A review of nanobody variants against a LytTr DNA-binding domain

The surface covered by this nanobody, on a LytTr DNA-binding domain protein from Prevotellaceae, spanned several helices, a short strand and the adjoining loop. It presented charged side chains, hydrophobic patches and exposed backbone. Every structure here was predicted, and every judgement of binding was drawn from those predictions, with nothing measured.

Target sequence: MENKLCFSVYGELYVVDLDRMLYFEADDHYTHVYYSSGTHFMIPFGLAKVEAALSNKGRAGDAFLRLGRKYIVNIRRVFHVNAVKQVAVLADDHGTNYTLRLPKPVLRMLMEDISGKPQITTTQS

Starting nanobody: QVQLVESGGALVQPGGSLRLSCAASGFTFSMSSMDWYRQAPGKEREWVAGINYFDSIKSYEDSVKGRFTISRDDARNTVYLQMNSLKPEDTAVYYCAKRYYSGNFEPYWNWGQGTQVTVSS

Folding the sequences together gives this model.
């Protein structure tokens, strides 16, 4: 229960299991939900609504990072980031890689946030 | 290095308004989503509002929705929280925050020192 997002529309309930998440991808008024199992489905809510729901989820939502306009990713699934080639690569439970194309500034932000760059690049005290 | 400095907290009467500011430095502010948290005495720190870096899309915890407005000024590296219709339950220390991930991919936050908001008659 704590690790699930629930989205209600009149007469419907969409349940997203955060423990199974790989990434979310925007599609106009819809969001693609990609699970680490390879399961994919759509929900009739835009990515901004998903982001707001994750922010309100506390600890369970904190592992999810908005990457530009198009993606929210489970940070624990990031395998490789290459700002020069403009890709971030996620890995699912079966070792399948998913290559997300992103602008260089977004990828540099991702690298800063994952590495703790201001903390990692300074002398430890 | 990373510094966040909150200001604008005060003692106000119920129904009053305050505007909090958070001056940021030591990171690429224009590419950073920012959050406000608050902590009442004896309680855990709780999320209040967030603003993403991309389209300045804003999100709010249910109890403040419609009363609080988060905003940002990338030229001044500053995030704001406009608080209207203040209630005694809004009494807390307010923190702005930048989320990072450690080498274990555990989220952690750089916090400011906080600014005290007290709402009482």
């Amino acid at each position: 229960m704590e690790n699930k997002l629930c989205f209600s529309v009149y007469g419907e309930l969409y349940v997203v299991d955060l423990d199974r998440m790989l990434y979310f991808e925007a599609d106009d008024h819809y969001t693609h939900v990609y699970y680490s199992s390879g399961t994919h489905f759509m929900i009739p809510f835009g990515l901004a609504k998903v982001e707001a729901a994750l922010s309100n989820k506390g600890r369970a939502g904190d592992a999810f990072l908005r990457l530009g306009r198009k993606y929210i990713v489970n940070i624990r699934r990031v395998f490789h980031v290459n700002a020069v080639k403009q890709v971030a690569v996620l890995a699912d439970d079966h070792g399948t890689n998913y290559t997300l194309r992103l602008p260089k500034p977004v990828l540099r932000m991702l690298m800063e946030d994952i590495s703790g760059k201001p903390q990692i690049t300074t002398t430890q005290s | 290095q990373v510094q966040l400095v909150e200001s604008g907290g005060a003692l106000v009467q119920p129904g009053g308004s305050l505007r909090l500011s958070c001056a940021a430095s030591g990171f690429t502010f224009s590419m950073s989503s920012m959050d406000w948290y608050r902590q009442a005495p004896g309680k855990e720190r709780e999320w209040v509002a967030g603003i993403n870096y991309f389209d300045s899309i804003k999100s709010y915890e249910d109890s403040v929705k419609g009363r609080f407005t988060i905003s940002r000024d990338d030229a001044r590296n500053t995030v704001y929280l406009q608080m209207n219709s203040l209630k005694p339950e809004d009494t807390a220390v307010y923190y702005c925050a930048k989320r990072y991930y450690s080498g274990n991919f555990e989220p952690y936050w750089n916090w400011g020192q906080g600014t005290q908001v007290t709402v009482s008659s």

Residues were numbered sequentially along each chain, not by an antibody scheme. Each step changed the best nanobody so far, called the reference, and was judged against it.

Step 1. Arginine 99, in CDR3, was changed to tyrosine. It had formed a salt bridge with target Asp62 and a hydrogen bond to the backbone of Phe64. The change was predicted to be strongly deleterious and was dropped. No reliable complex emerged, probably because tyrosine could not replace the charge pairing.

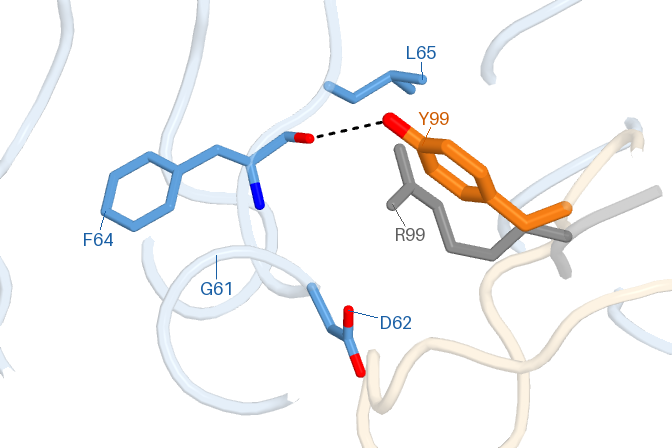
Arginine 99 to tyrosine, with the old side chain in gray, the new in orange, and target residues including Asp62 and Phe64 in blue. Throughout, dashed lines are the polar contacts of just the one model drawn; the description keeps to bonds found in a majority of the models.

Step 2. Asparagine 52, a CDR2 residue hydrogen-bonded to target Glu51, was changed to serine. The modelled interface improved, and this variant became the reference. Ser52 only grazed Glu51, but binder Tyr53 gained a hydrogen bond to the backbone of target Arg66, and binder Tyr101 met target Leu65. The smaller residue may have let its neighbours settle closer.

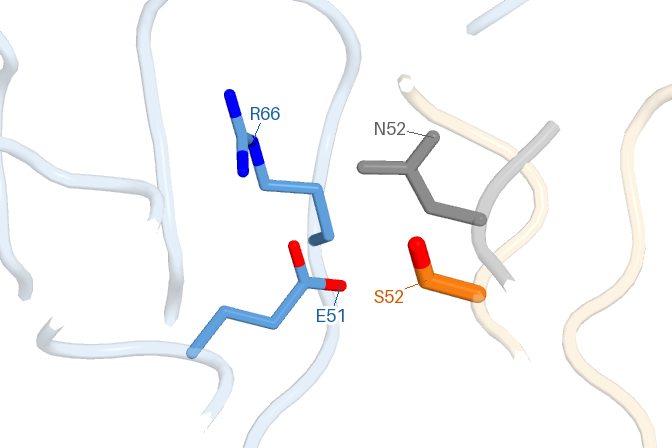
Asparagine 52 to serine, beside target Glu51 and Arg66.

Step 3. Isoleucine 57 to phenylalanine was paired with serine 59 to threonine, both in CDR2. Ile57 had rested on target Ala48, Glu51 and Ala52, while Ser59 had brushed Ser55 and Asn56. By the model, the variant was far less likely to bind, and it was discarded. It found no convincing placement, perhaps because the added bulk crowded the target helix.

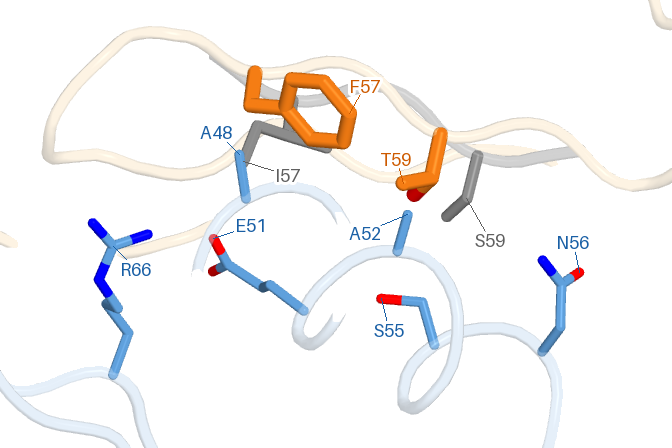
Isoleucine 57 to phenylalanine and serine 59 to threonine, near target Ala48, Ala52 and Ser55.

Step 4. Proline 107, which lay against target Asp62, was changed to glutamate. This was expected to reduce affinity sharply, so proline stayed. The binding geometry became uncertain. A carboxylate beside Asp62 could be repelled, and losing proline could also loosen CDR3.

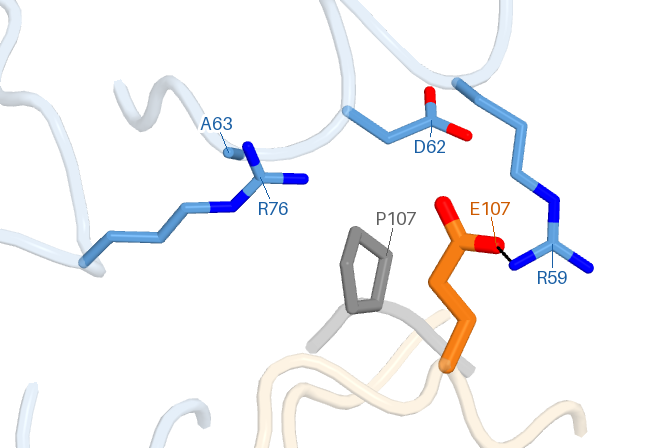
Proline 107 to glutamate, near target Arg59, Asp62 and Arg76.

Step 5. Isoleucine 57 to tryptophan came with phenylalanine 105 to leucine. Ile57 had contacted target Ala48, Glu51 and Ala52, and Phe105, in CDR3, had covered Ile75, Arg76 and Ile114. The modelled interface deteriorated greatly, and the reference stood. Leu105 kept the same partners and binder Tyr101 gained target Ile114, while Trp57 touched Ala48 and Arg66. The bulky indole seemed the likelier cause, though it was not tested alone.

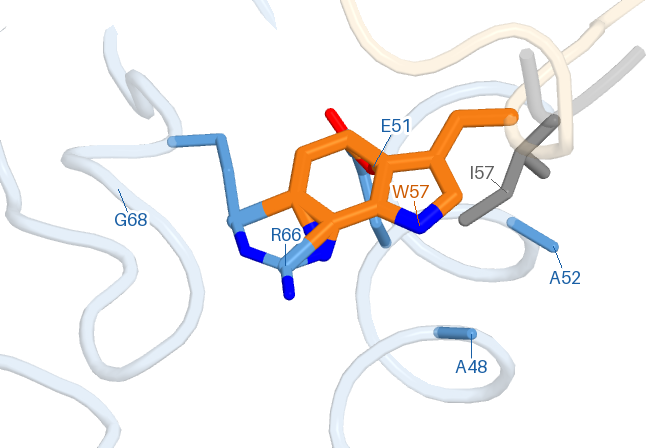
Isoleucine 57 to tryptophan, near target Ala48, Glu51 and Arg66.

Step 6. Phenylalanine 105 was changed to tryptophan and glutamate 106 to aspartate. The first had sat on target Ile75, Arg76 and Ile114, and the second had formed a salt bridge with Arg76. Predicted to be highly deleterious, the pair was rejected. Neither new residue held a stable contact, and the nanobody shifted, gaining backbone hydrogen bonds to target Asp113 but losing its salt bridges to Asp62 and Asp113. A larger ring beside a shorter acid probably fitted this patch poorly.

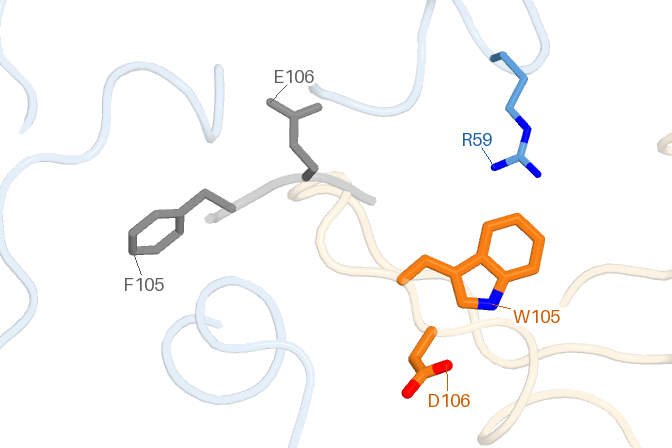
Phenylalanine 105 to tryptophan and glutamate 106 to aspartate, with target Arg59 and the old binder overlaid on the new pose.

Step 7. Tyrosine 101, in CDR3, was changed to methionine. It had hydrogen-bonded to the backbone of target Asp62, nestled against Ala63, Leu65, Ile75 and Asp113, and shared a main-chain hydrogen bond with Asp113. Binding became much less likely in the model, and tyrosine was retained. No dependable pose remained, suggesting that a flexible chain without a hydroxyl could not serve this partly polar site.

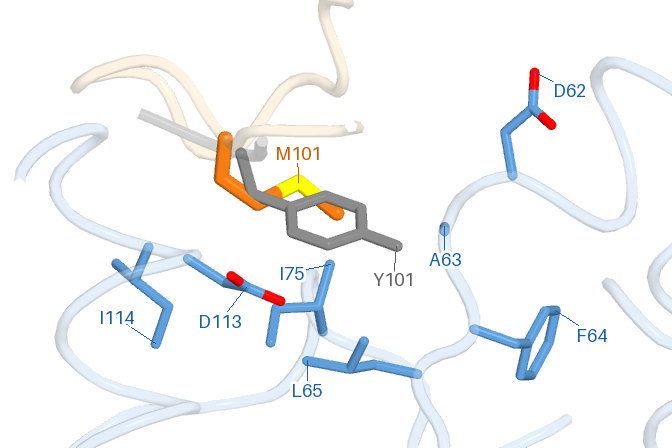
Tyrosine 101 to methionine, among target Asp62, Leu65, Ile75 and Asp113.

Step 8. Tryptophan 109, which leaned on target Asp62 from CDR3, was changed to serine. A large reduction in affinity was expected, and the change was dropped. The nanobody could not be placed with confidence, possibly because serine was too small to cover Asp62 or support the loop.

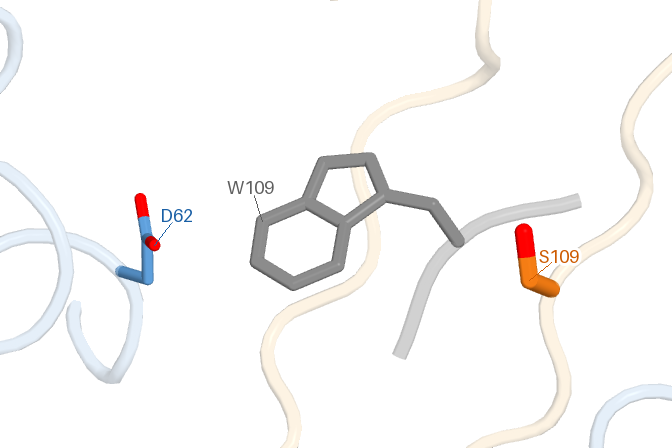
Tryptophan 109 to serine, overlaid on the earlier pose beside target Asp62.

Step 9. Phenylalanine 54 to tyrosine was combined with tryptophan 109 to phenylalanine. Phe54, in CDR2, had lain across target Arg66, Gly68 and Arg69, and Trp109 against Asp62. The pair was predicted to be beneficial, and both entered the reference. Each new ring kept its predecessor's partners, so the contacts did not explain the gain.

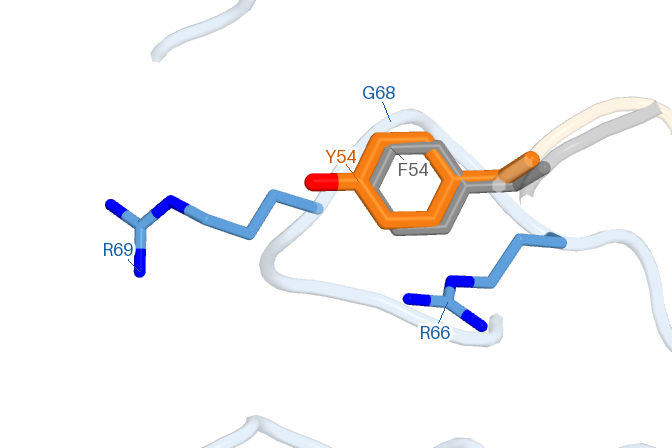
Phenylalanine 54 to tyrosine, beside target Arg66, Gly68 and Arg69.

Step 10. Tyrosine 54 was changed to aspartate and serine 102 to arginine. Tyr54 had covered target Arg66, Gly68 and Arg69, whereas Ser102 had scarcely reached Ile114. The model made this variant far less likely to bind, and it was set aside. No clear binding mode appeared. Aspartate might have complemented the target's arginines, but losing the ring or enlarging position 102 apparently cost more.

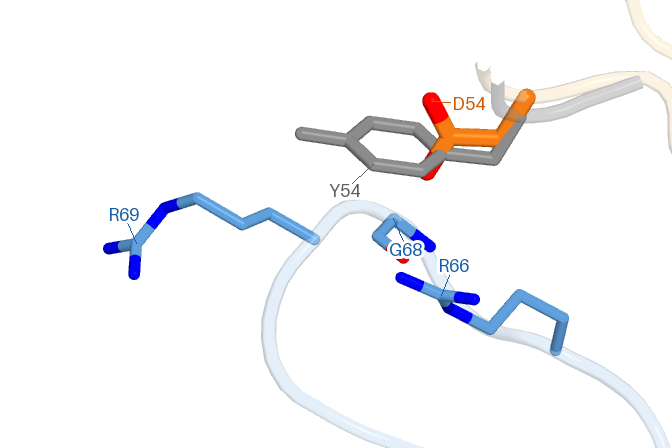
Tyrosine 54 to aspartate, overlaid on the earlier pose near target Arg66, Gly68 and Arg69.

Step 11. Serine 59 to glutamine accompanied tyrosine 101 to tryptophan. Ser59 had touched target Ala52 and hydrogen-bonded to Ser55, while Tyr101 had linked the backbones of Asp62 and Asp113. The predicted effect was severely deleterious, and neither change was kept. The complex was poorly defined, and either larger side chain could have overfilled its site.

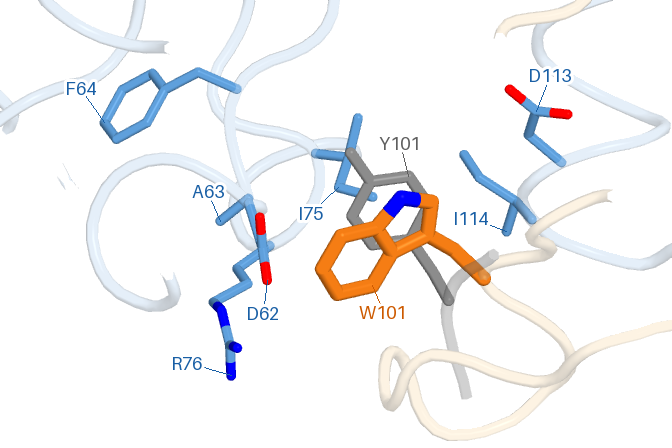
Tyrosine 101 to tryptophan, among target Asp62, Ile75 and Asp113.

Step 12. Tyrosine 53 was changed to asparagine and tyrosine 54 to aspartate. Tyr53 had hydrogen-bonded to the backbone of target Arg66 and Gly68 and pressed against Arg66 and Met109, while Tyr54 had covered Arg66, Gly68 and Arg69. The changes were expected to reduce affinity greatly and were discarded. No credible pose was found, plausibly because two short polar residues could not replace the rings' reach and surface.

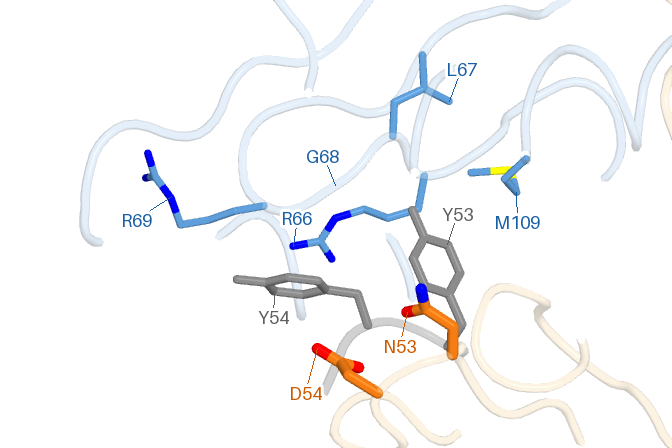
Tyrosine 53 to asparagine and tyrosine 54 to aspartate, overlaid on the earlier pose near target Arg66, Gly68, Arg69 and Met109.

Step 13. Lysine 58 to isoleucine was joined by lysine 98 to tyrosine. Lys58 had only skimmed target Ala52, and Lys98 had formed a salt bridge with Asp113. The modelled interface deteriorated badly, leaving the reference unchanged. New contacts could not be assigned. The lost salt bridge was the more obvious suspect, although the changes were not separated.

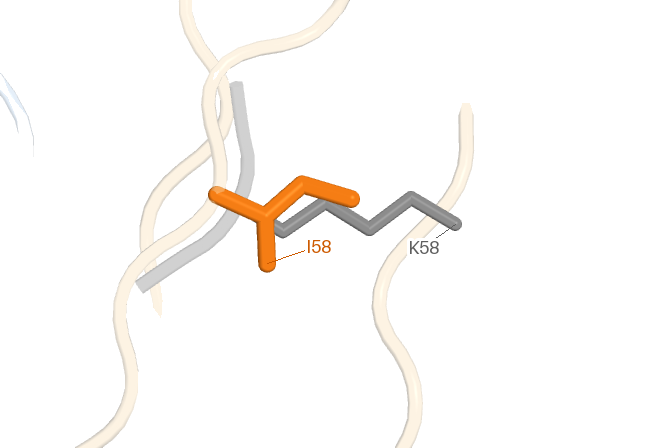
Lysine 58 to isoleucine, overlaid on the earlier pose, with no target residue near enough to draw.

Step 14. Tyrosine 53 was changed to phenylalanine and phenylalanine 105 to tyrosine. Tyr53 had bonded to the target backbone at Arg66 and Gly68, and Phe105 had rested on Ile75, Arg76 and Ile114. This combination was predicted to be strongly deleterious and was dropped. It gave no trustworthy pose. Removing a bonding hydroxyl, adding one against two isoleucines, or both could have been responsible.

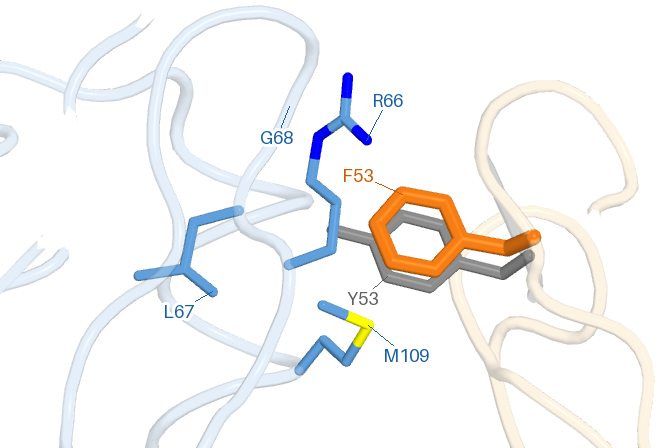
Tyrosine 53 to phenylalanine, near target Arg66, Gly68 and Met109.

Step 15. Methionine 31, a CDR1 residue lying on target Val106 and Met109, was changed to serine. The variant was less likely to bind, by the model, so methionine stayed. Ser31 reached only Met109, and binder Tyr101 lost contact with target Leu65. Reduced hydrophobic cover of the helix was a likely reason.

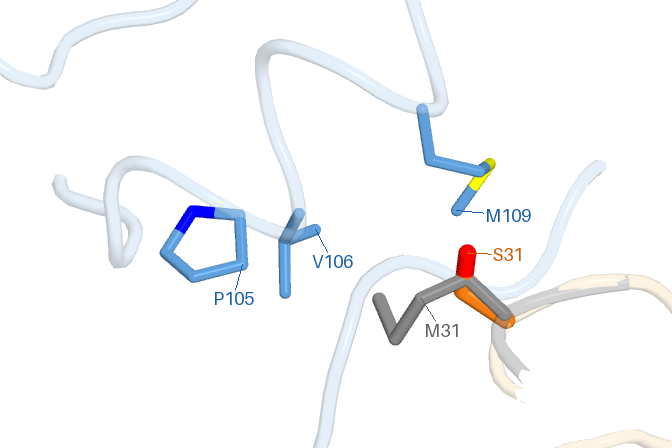
Methionine 31 to serine, beside target Pro105, Val106 and Met109.

Step 16. Methionine 31 to tryptophan was paired with proline 107 to tyrosine. Met31 had contacted target Val106 and Met109, while Pro107 had touched Arg59 and Asp62, its backbone hydrogen-bonding to Arg59. Expected affinity fell steeply, and the pair was rejected. The model settled on no firm arrangement, perhaps because the large rings crowded the interface or CDR3 needed proline's rigidity.

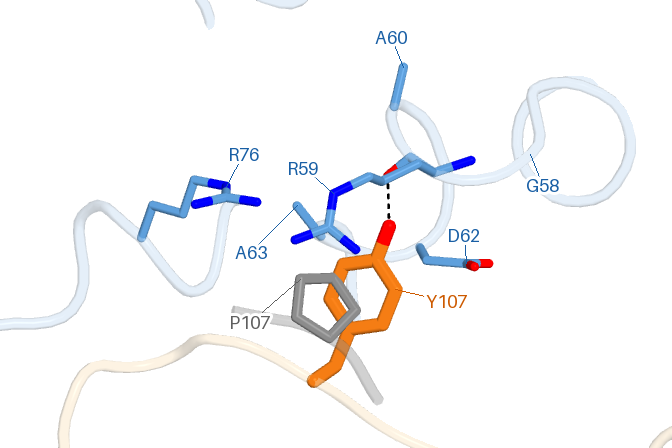
Proline 107 to tyrosine, near target Arg59, Asp62 and Arg76.

Step 17. Isoleucine 57 was changed to valine and phenylalanine 105 to leucine. In this reference Ile57 had touched target Ala48, and Phe105 had covered Ile75, Arg76 and Ile114. The changes were expected to enhance affinity, and both were carried forward. Their partners were unchanged, leaving the gain unexplained by contacts. Leu105 had also appeared in step 5, so the contrast suggested that valine suited position 57 much better than tryptophan, although the references differed.

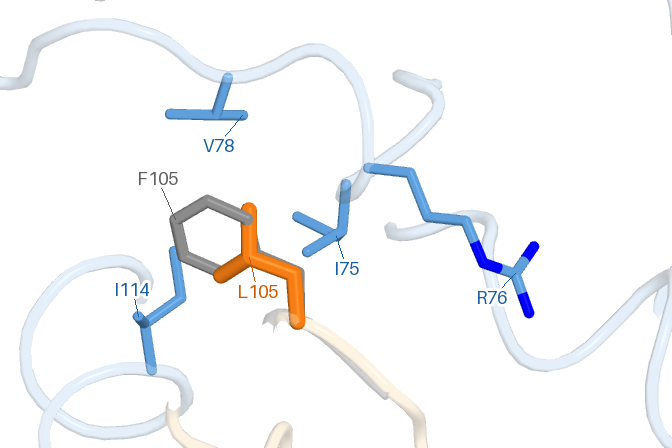
Phenylalanine 105 to leucine, among target Ile75, Arg76, Val78 and Ile114.

Step 18. Tyrosine 101 was changed to leucine. It had bonded to the backbones of target Asp62 and Asp113 and lain against Ala63, Ile75, Asp113 and Ile114. The model rated binding far less likely, and the reference held. No reliable complex was obtained. As with methionine, hydrophobicity alone apparently could not replace the ring and its hydroxyl.

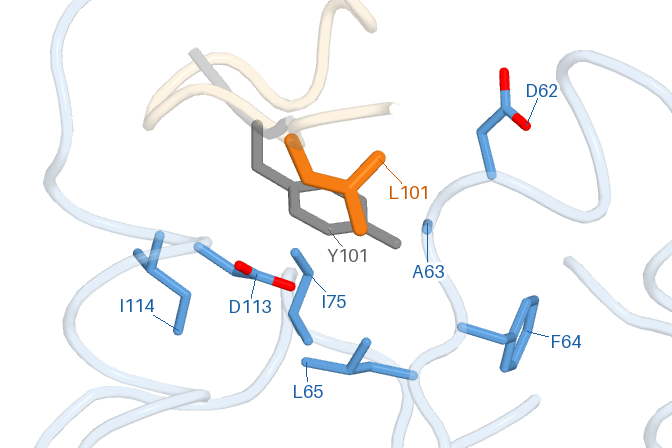
Tyrosine 101 to leucine, among target Asp62, Ala63, Ile75 and Ile114.

The best design was the variant from step 17, predicted to be far more likely to bind than the start. It carried asparagine 52 to serine, phenylalanine 54 to tyrosine, isoleucine 57 to valine, phenylalanine 105 to leucine and tryptophan 109 to phenylalanine. In its confidently modelled interface, binder Ser52 and Thr28 hydrogen-bonded to target Glu51 and Glu112, respectively, and framework Trp47 rested on target Ser55 and Asn56.

Final nanobody: QVQLVESGGALVQPGGSLRLSCAASGFTFSMSSMDWYRQAPGKEREWVAGISYYDSVKSYEDSVKGRFTISRDDARNTVYLQMNSLKPEDTAVYYCAKRYYSGNLEPYFNWGQGTQVTVSS

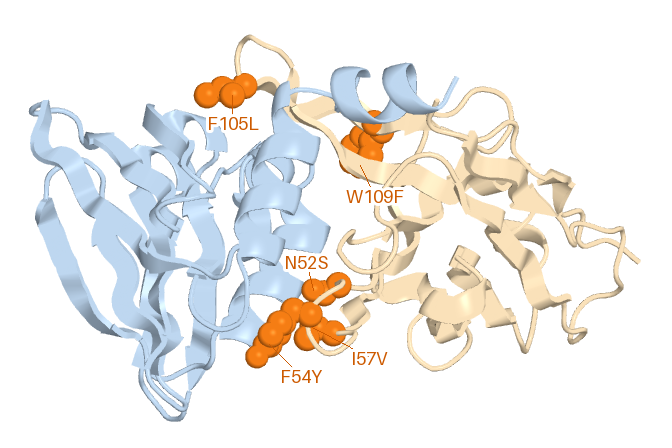
The whole final complex, with the target pale blue, the binder pale orange and side chains differing from the start as orange spheres.

For this target, the predictions favored a CDR3 with Tyr101 spanning target Asp62 and Asp113, Arg99 pairing with Asp62, and Pro107 and an aromatic residue at 109 alongside. Binder Lys98 and Glu106 supplied salt bridges to target Asp113 and Arg76, though neither was changed alone. Methionine at 31 and leucine or phenylalanine at 105 suited the hydrophobic patches. In CDR2, the predictions favored serine at 52 and, on evidence from paired changes, tyrosine at 53 for the target's backbone, a ring at 54 and compact residues at 57 and 59. They disfavored replacing Tyr101, Arg99 or Pro107, shrinking 31 or 109 to serine, and combinations that put aspartate at 54, large rings at 57, or anything bigger than phenylalanine at 105.